User: The target is the biotin carboxyl carrier protein of acetyl-CoA carboxylase from Rhodobacterales: MAAPAPAAGSATEDPASHPGAVTSPMVGTVYMQAEPGAPAFVSVGTQVSEGDTLLIIEAMKTMNHIPAPRGGTVKRILIEDGAAVEYGAPLMIIE

The starting design is an antibody Fv: VH: QVQLQQSGPRLVRPSQTLSLTCAISGDSVSARRTLWSWIRQSPSRGLEWLGRTIYRGRWNDDYAVSVKSRITVNPDTSRNQFTLQLNSVTPEDTALYYCARVAKNEDDLSKLSYYWGQGTLVTVSS VL: QSALTQPASVSGSPGQSITISCTGTSSDVRYENYVSWYQQHPDKAPKVLLYEATKRQSGVSSRFSGSKSGNTASLTISGLQAEDQADYHCSSYADNTHLVFGGGTKLTVL

This is the structural model for those sequences.
């Protein structure tokens, strides 16, 4: 089942479709830092390597470190500390 | 209103274990987004962070490299307190010991609140 | 010893402004945004004045303000008062969880 896709126009408002998107693999609560008052794991402009922790998602009493799927620069951060996220929610853009 | 009340011995002999307690009132030791720390202060070293624990479904601990082989921070939910255990002390562990709390405000996660215990002077001497 | 450098002492007269610096020994920009400032009177626990370089703790006078530039954070005390005479400490993070402190600055009010 395919709908006609607009061939022209910007897709900047569809962050989950961005080729550099990192999406949530689970439902949970986001923590952007290791502890209250500590530096965020990443900010816009941060250079990351594959496997670096980007954030934590707490699900069902488990703290899940979310790794960078590839090296690159964090271009956008799309969620806030403490946010509730669902499966597939866009978290950030790495290019 | 959160308060931290410290207790423990003021004199410990070398090679023994130093144990201090920080009792918490006005909050739970397992509160979300809340950090429980131990810091010490001496004339020769100034303020020195020792370690901390945080509850995020499980207790998550981290310690300063200088003491990592000898230190444990233990939360106790039944007594609503957390303890410092420092093994094999030497006179260089003589210091004023503080427990501390840092918490995010539940209504505004950009705000933090800080509380420190009153301090316990521990002398390590034979 | 300390990864953060503070002047050993500063002094000022009542009503004036003074500034205390806290300089990292590396240019790791990530950690300079997370400097905290503490005031400590004799025989008292340190009291947090500022965190995250510029944010005031609830109940702290607006006479205390913070700034940062490069690898240096600064605490400014305006309208200096006798009771401001104390030791002042800074802290920041060596990494994501390991807090480090400066050596402290004794402020004398003349």
């Amino acid at each position: 089942m395919a709908a006609p896709a607009p061939a022209a126009g910007s897709a900047t408002e569809d962050p989950a479709s961005h080729p550099g998107a990192v999406t949530s693999p689970m439902v949970g609560t986001v923590y952007m830092q290791a502890e209250p008052g500590a530096p965020a794991f990443v900010s816009v402009g941060t250079q990351v390597s594959e496997g670096d922790t980007l954030l934590i998602i707490e699900a069902m009493k488990t703290m899940n470190h979310i790794p960078a799927p590839r090296g690159g620069t964090v271009k956008r951060i799309l969620i806030e500390d403490g946010a509730a996220v669902e499966y597939g929610a866009p978290l950030m853009i790495i290019e | 209103q959160v308060q931290l009340q410290q207790s423990g011995p003021r004199l410990v002999r070398p090679s023994q274990t130093l144990s201090l307690t920080c009792a918490i009132s006005g909050d739970s030791v397992s509160a979300r987004r809340t950090l429980w720390s131990w810091i010490r202060q001496s004339p020769s070293r100034g303020l020195e962070w020792l370690g901390r624990t945080i509850y995020r479904g499980r207790w998550n601990d981290d310690y300063a490299v200088s003491v990592k082989s000898r230190i444990t921070v233990n939360p106790d939910t039944s007594r609503n307190q957390f303890t410092l255990q420092l093994n094999s002390v030497t006179p260089e562990d003589t210091a004023l010991y503080y427990c501390a709390r840092v918490a995010k405000n539940e209504d505004d996660l950009s705000k933090l609140s800080y509380y420190w215990g009153q301090g316990t002077l521990v002398t390590v001497s034979s | 010893q300390s990864a953060l450098t503070q002047p050993a002492s500063v002094s000022g007269s009542p009503g004036q402004s003074i500034t205390i610096s806290c300089t990292g020994t590396s240019s790791d920009v990530r950690y300079e945004n997370y400097v905290s400032w503490y005031q400590q009177h004799p025989d008292k626990a340190p009291k947090v004045l500022l965190y995250e370089a510029t944010k005031r703790q609830s109940g702290v006078s607006s006479r205390f303000s913070g700034s940062k530039s490069g690898n240096t954070a600064s605490l400014t005390i305006s309208g200096l008062q006798a009771e401001d005479q104390a030791d002042y400490h800074c802290s920041s993070y060596a990494d994501n969880t390991h807090l480090v402190f400066g050596g402290g600055t004794k402020l004398t009010v003349l």

How does it sit on the target?

Reply: Every structure and outcome here is a computational prediction, not an assay result. HC and LC mark the binder's heavy and light chains, each numbered sequentially; unprefixed residues are the target's.

The Fv gathers around the loop from A34 to P39. HC R52 forms a salt bridge with E35, LC Y93 hydrogen-bonds to that glutamate, and HC L35, HC I54 and LC T97 surround it. HC K104 and HC L112 rest against P36, while LC tyrosines cover G37 to P39. HC R56 bonds to the A34 backbone and lies against M63. Elsewhere, HC R33 meets Y31, HC R32 pairs with E58, and HC K104 pairs with D81.

User: Is HC N60Q something I'd regret ordering, binding-wise?

Reply: Not really; predicted binding is about the same. This CDR-H2 asparagine has no lasting contact, and the longer glutamine only grazes H65. The starting design remains the incumbent, the best so far, on which each round builds.

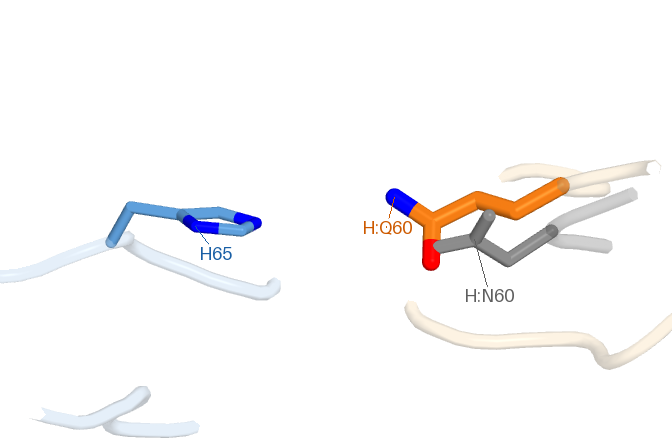
HC N60Q near H65, with the old side chain gray, the new one orange and target residues blue. Here and below, any dashes link polar atoms that lie close in one sampled model; a bond that most other predictions lack is treated as absent in the text.

User: Evaluate the effect of HC L112N with LC D95E on affinity.

Reply: Predicted affinity drops sharply, so neither is kept. HC L112 in CDR-H3 lies against P36, and LC D95 in CDR-L3 brushes P39. The variant cannot be placed reliably. A polar amide may suit the proline ring less than leucine does, but this round cannot separate the changes.

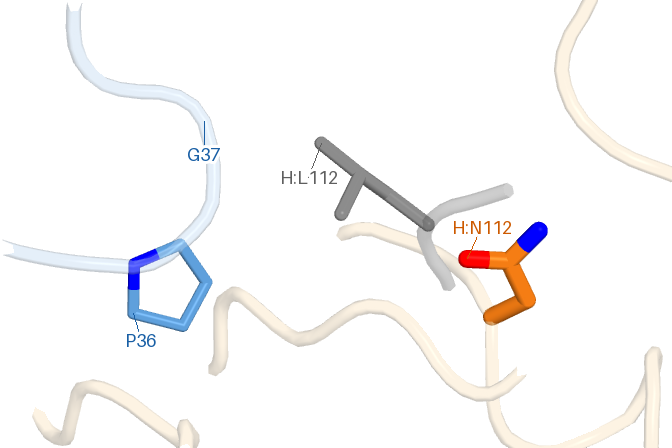
HC L112N laid onto the earlier pose, beside P36 and G37.

User: Following HC R56K and HC R58I, how does the binder compare with the incumbent?

Reply: It is predicted to bind comparably, and the incumbent stays. In CDR-H2, HC K56 only skims A34, giving up arginine's backbone bond and M63 contact. HC position 58 has no stable contact either way, and LC Y93 loses its bond to E35. Those interactions appear dispensable here.

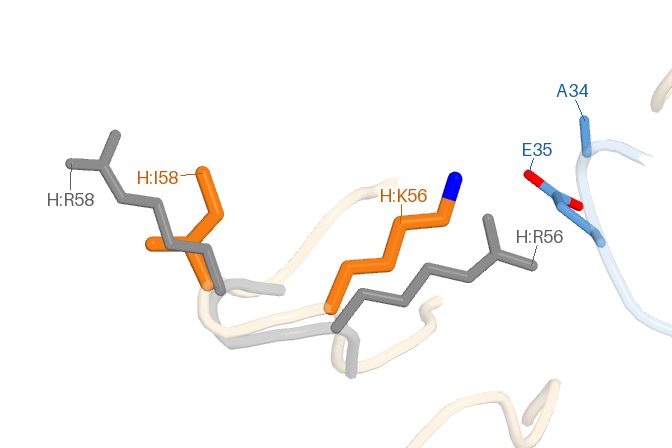
HC R56K and HC R58I with A34 and E35, the old binder laid onto the new pose.

User: Will HC K104Q let the binder engage the target more strongly?

Reply: No, about as strongly in the model, so lysine stays. Glutamine at this CDR-H3 site still rests on P36 and replaces the D81 salt bridge with a hydrogen bond. A neutral donor seems to be enough for that carboxylate.

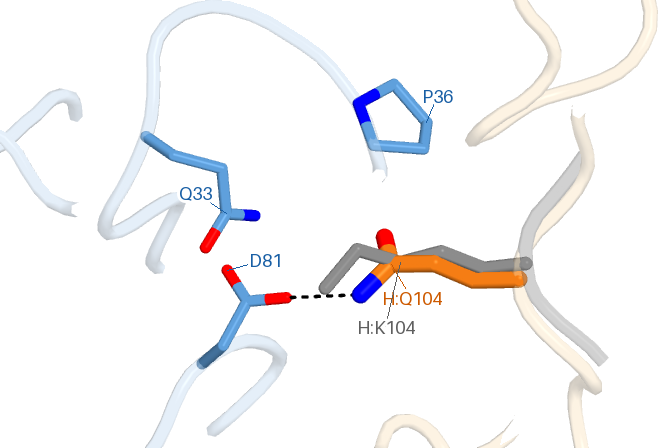
HC K104Q with Q33, P36 and D81.

User: Should I prioritize LC Y34W when choosing binders to make?

Reply: There's no particular reason to; computed binding is essentially unchanged, and tyrosine stays. Either CDR-L1 aromatic covers A38 and P39, so the larger ring system apparently finds nothing extra.

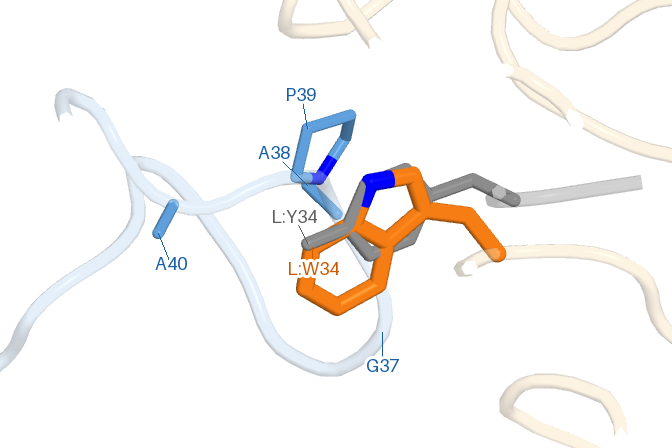
LC Y34W beside G37, A38, P39 and A40.

User: Hypothetically, would HC R56H make binding worse or better?

Reply: Worse, by prediction, so it is dropped. Arginine reaches both the A34 backbone and M63, whereas the histidine variant has no dependable placement. A stiff ring may fit poorly here, though there are no new contacts to confirm that.

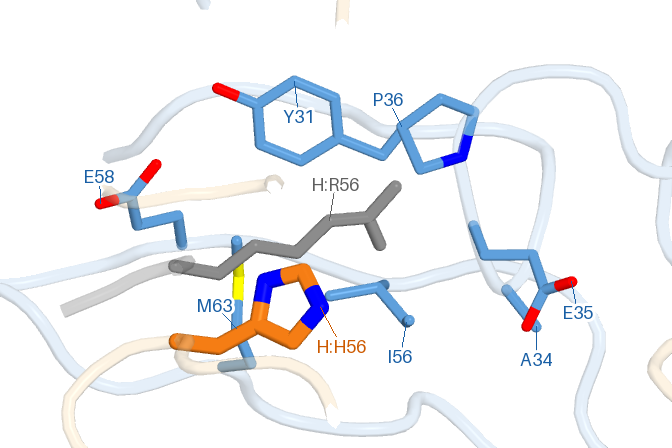
HC R56H with target residues including Y31, A34, E58 and M63.

User: Would I regret ordering HC I54M?

Reply: No, it improves predicted binding and joins the incumbent. Both residues at this CDR-H2 position lie against E35, so the contacts alone don't explain the gain. Flexible, unbranched methionine may settle more closely along the glutamate's carbon chain.

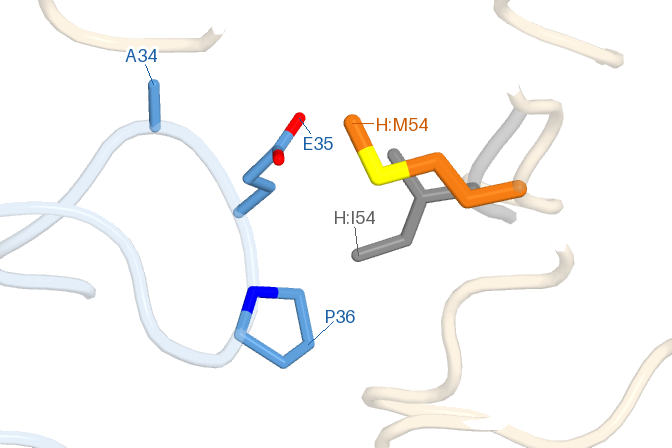
HC I54M beside A34, E35 and P36.

User: Evaluate what HC L35Y with LC T97K does to affinity.

Reply: Computed affinity decreases, and both are set aside. In CDR-H1, tyrosine keeps leucine's E35 contact and adds P36, while the CDR-L3 lysine meets E35 more loosely than threonine does. HC R52 gains packing against E35, but hydrogen bonds disappear from HC K104 to Q33 and from LC R30 and LC Y34 to the A40 backbone. Added bulk from either change may shift the target loop.

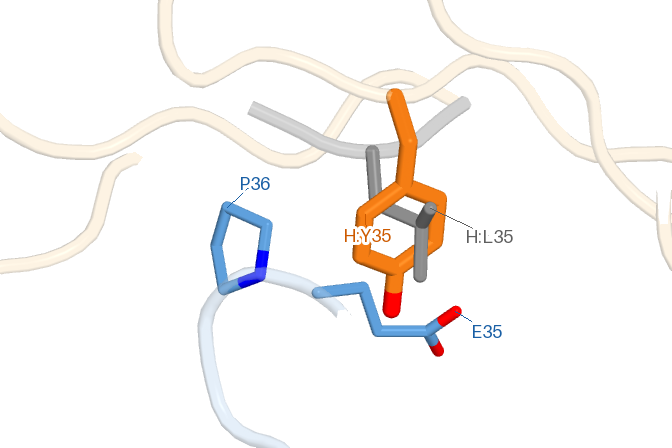
HC L35Y beside E35 and P36.

User: After HC R56Y, how does binding compare with the incumbent's?

Reply: It is predicted to be weaker, so arginine stays. Tyrosine lies against Y31 and M63 but lacks the bond to the A34 backbone, and HC K104 loses its bond to Q33. As with histidine, a ring may be the wrong shape for this spot.

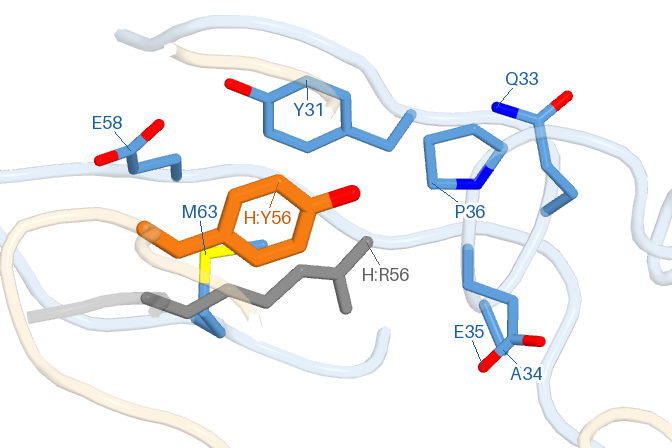
HC R56Y with target residues including Y31, Q33, A34 and M63.

User: Will HC T34M make the binder engage more strongly?

Reply: No, far less strongly in the model, and it is discarded. This CDR-H1 threonine only brushes P36, and the variant's placement is uncertain, so contacts explain little. Threonine might support the shape of its own loop in a way that methionine cannot.

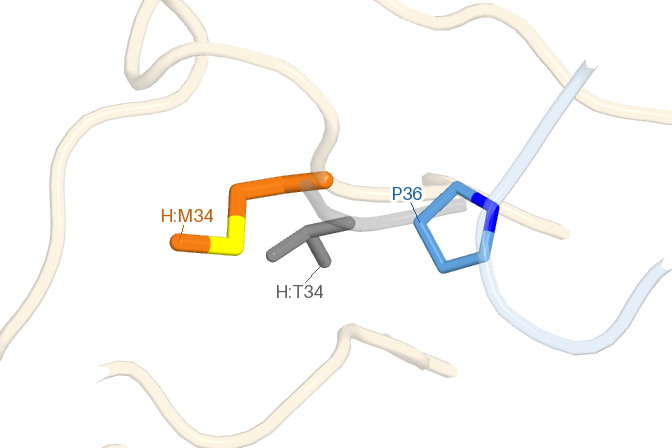
HC T34M near P36.

User: Should I prioritize HC L112Q?

Reply: No, deprioritize it; predicted binding falls, and leucine stays. In this incumbent, leucine just grazes G37. Glutamine grazes P36 and G37, and HC R33 gains a hydrogen bond to Y31, so the contacts don't account for the loss. One possibility is that the amide gives up water without finding a polar partner.

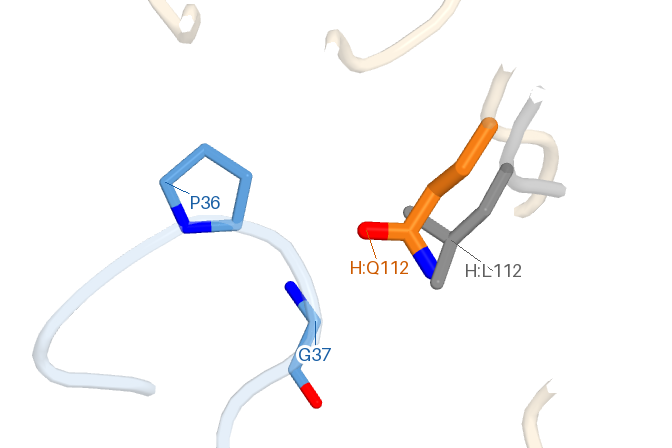
HC L112Q beside P36 and G37.

User: Hypothetically, would HC R52F with LC R30F make binding worse or better?

Reply: Much worse, as modelled, so neither carries forward. HC R52 in CDR-H2 supplies the E35 salt bridge, and LC R30 in CDR-L1 bonds to the A40 backbone. Phenylalanine's side chain can do neither job, and no trustworthy pose emerges. Either loss, or both, could be responsible.

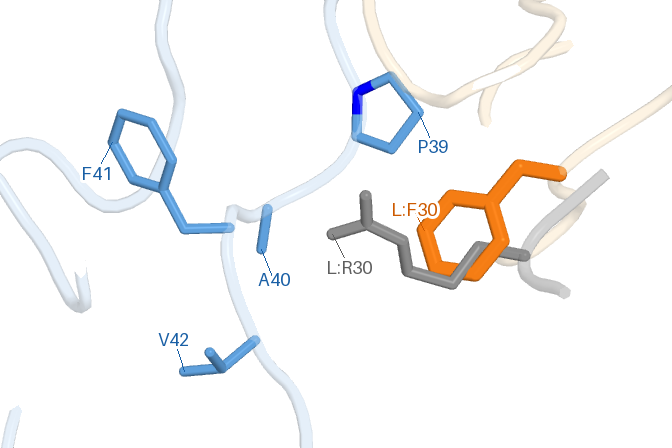
LC R30F with P39, A40, F41 and V42.

User: Is HC G57A an order I'd regret?

Reply: No, predicted binding improves, and it joins HC I54M in the incumbent. Glycine at this CDR-H2 site scarcely reaches K61, whereas alanine sits against K61 and T62. The added methyl probably fills a small gap, and it may also steady the loop.

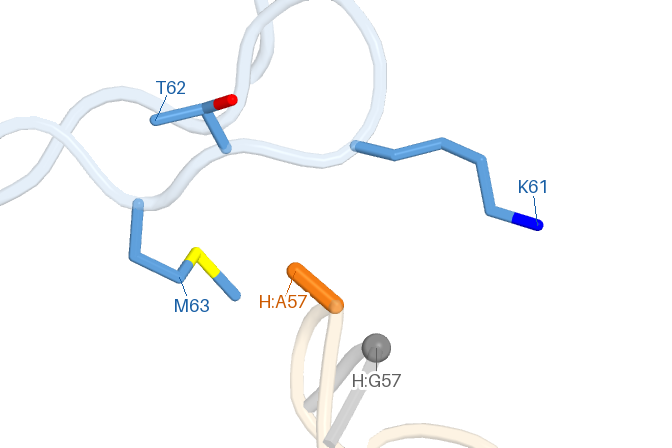
HC G57A beside K61, T62 and M63.

User: Evaluate the effect of HC Y114F on affinity.

Reply: There is no discernible effect on predicted affinity, so the incumbent stands. Neither ring at this CDR-H3 position stays in contact with the target, which suggests the hydroxyl contributes little.

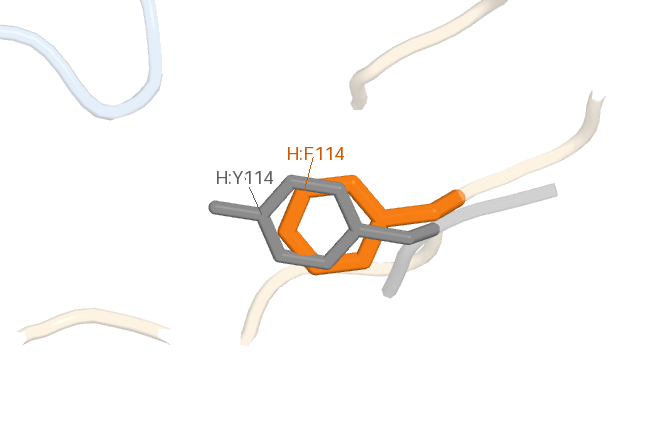
HC Y114F, with no target residue near enough to draw.

User: Following HC L35A and HC R56L, how does the binder compare with the incumbent?

Reply: It is predicted to bind better, and both changes are kept. In the incumbent, HC R56 lies against Y31 and M63 and bonds to the Q33 and A34 backbone. Leucine gives up those bonds but nestles among Y31, E58 and M63. Alanine at HC position 35 trades packing against E35 for light touches on E35 and P36.

Meanwhile, HC R52 gains packing with E35 and HC L112 with P36 and G37, although LC Y93 loses its E35 bond. Smaller side chains may let the surfaces close together, but neither change can take the credit alone.

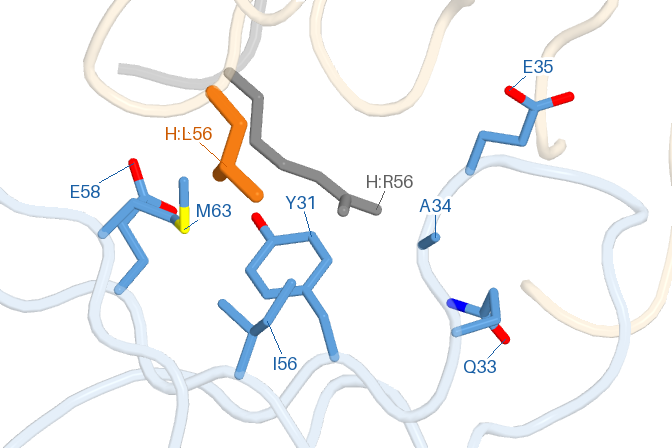
HC R56L with target residues including Y31, E58 and M63.

User: Will HC L112N on its own strengthen engagement?

Reply: No, modelled binding is far weaker, and leucine stays. Leucine covers P36 and G37, while asparagine holds no lasting contact. HC K104 also lets go of Q33 and P36, and HC R52 loses its E35 packing. A new bond from HC R58 to the M63 backbone and contact between LC N96 and P39 don't compensate. Together with the glutamine result, this suggests the site needs a nonpolar side chain.

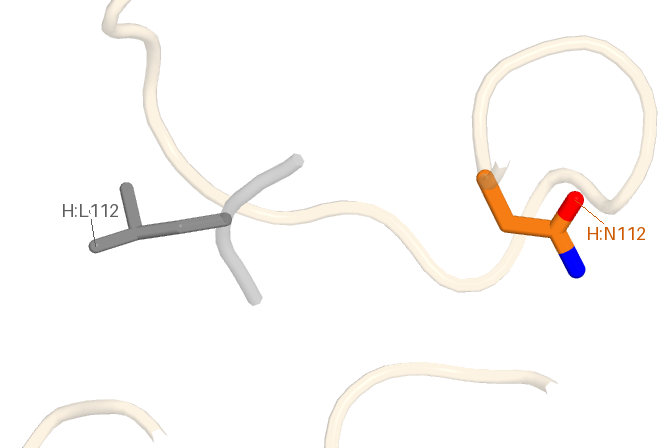
HC L112N, the old binder laid onto the new pose, with no target residue near enough to draw.

User: Should HC K104L be a priority?

Reply: No; predicted binding falls steeply, so lysine stays. Lysine bonds to Q33, rests on P36 and pairs with D81, and leucine keeps none of this. HC R33 picks up P36 and the Q33 backbone, but HC V102 loses P36 and HC L112 loses G37. Since glutamine is tolerated, reach and a hydrogen-bonding tip probably matter more than charge.

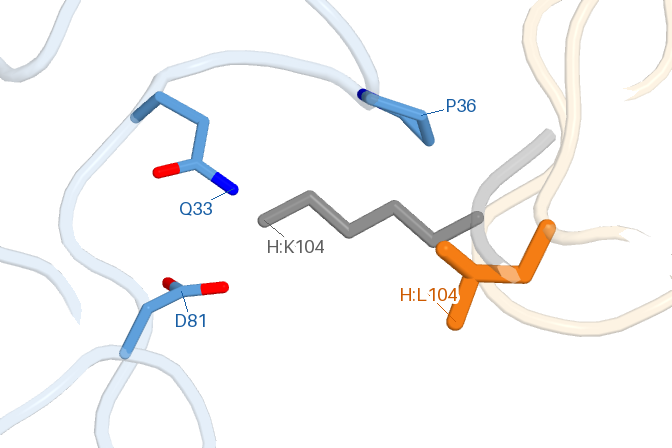
HC K104L with Q33, P36 and D81.

User: Which design is best overall?

Reply: The one carrying HC L35A, HC I54M, HC R56L and HC G57A. It is predicted to bind far better than the start, with a confidently modelled interface: VH: QVQLQQSGPRLVRPSQTLSLTCAISGDSVSARRTAWSWIRQSPSRGLEWLGRTMYLARWNDDYAVSVKSRITVNPDTSRNQFTLQLNSVTPEDTALYYCARVAKNEDDLSKLSYYWGQGTLVTVSS VL: QSALTQPASVSGSPGQSITISCTGTSSDVRYENYVSWYQQHPDKAPKVLLYEATKRQSGVSSRFSGSKSGNTASLTISGLQAEDQADYHCSSYADNTHLVFGGGTKLTVL

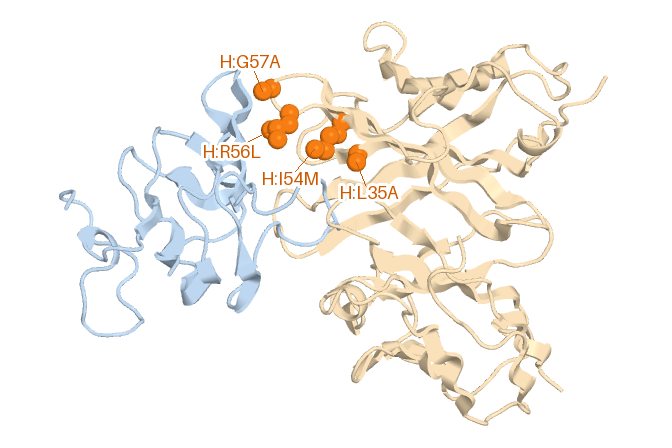
The whole final complex, target pale blue and binder pale orange, with side chains that differ from the start as orange spheres.

User: What does this target want from a binder?

Reply: The predictions favor close packing around the loop from E35 to A40, with polar partners for E35 and D81. E35 takes a salt bridge from HC R52, with flexible HC M54 alongside. P36 and G37 suit nonpolar HC L112, while HC position 104 needs a long hydrogen-bond donor, lysine or glutamine, facing D81. LC Y34 and LC Y93 lay aromatic rings over A38 and P39, and LC R30 bonds to the A40 backbone.

Beside that loop, the predictions favor alanine over glycine at HC position 57, against K61 to M63. They also favor HC L56 against Y31, E58 and M63, though the evidence covers it only in combination with HC A35.

They argue against histidine or tyrosine at HC position 56, amides at HC position 112, leucine at HC position 104 and methionine at HC position 34. They also disfavor two pairs, HC L35Y with LC T97K and HC R52F with LC R30F, without showing which member of each does the harm.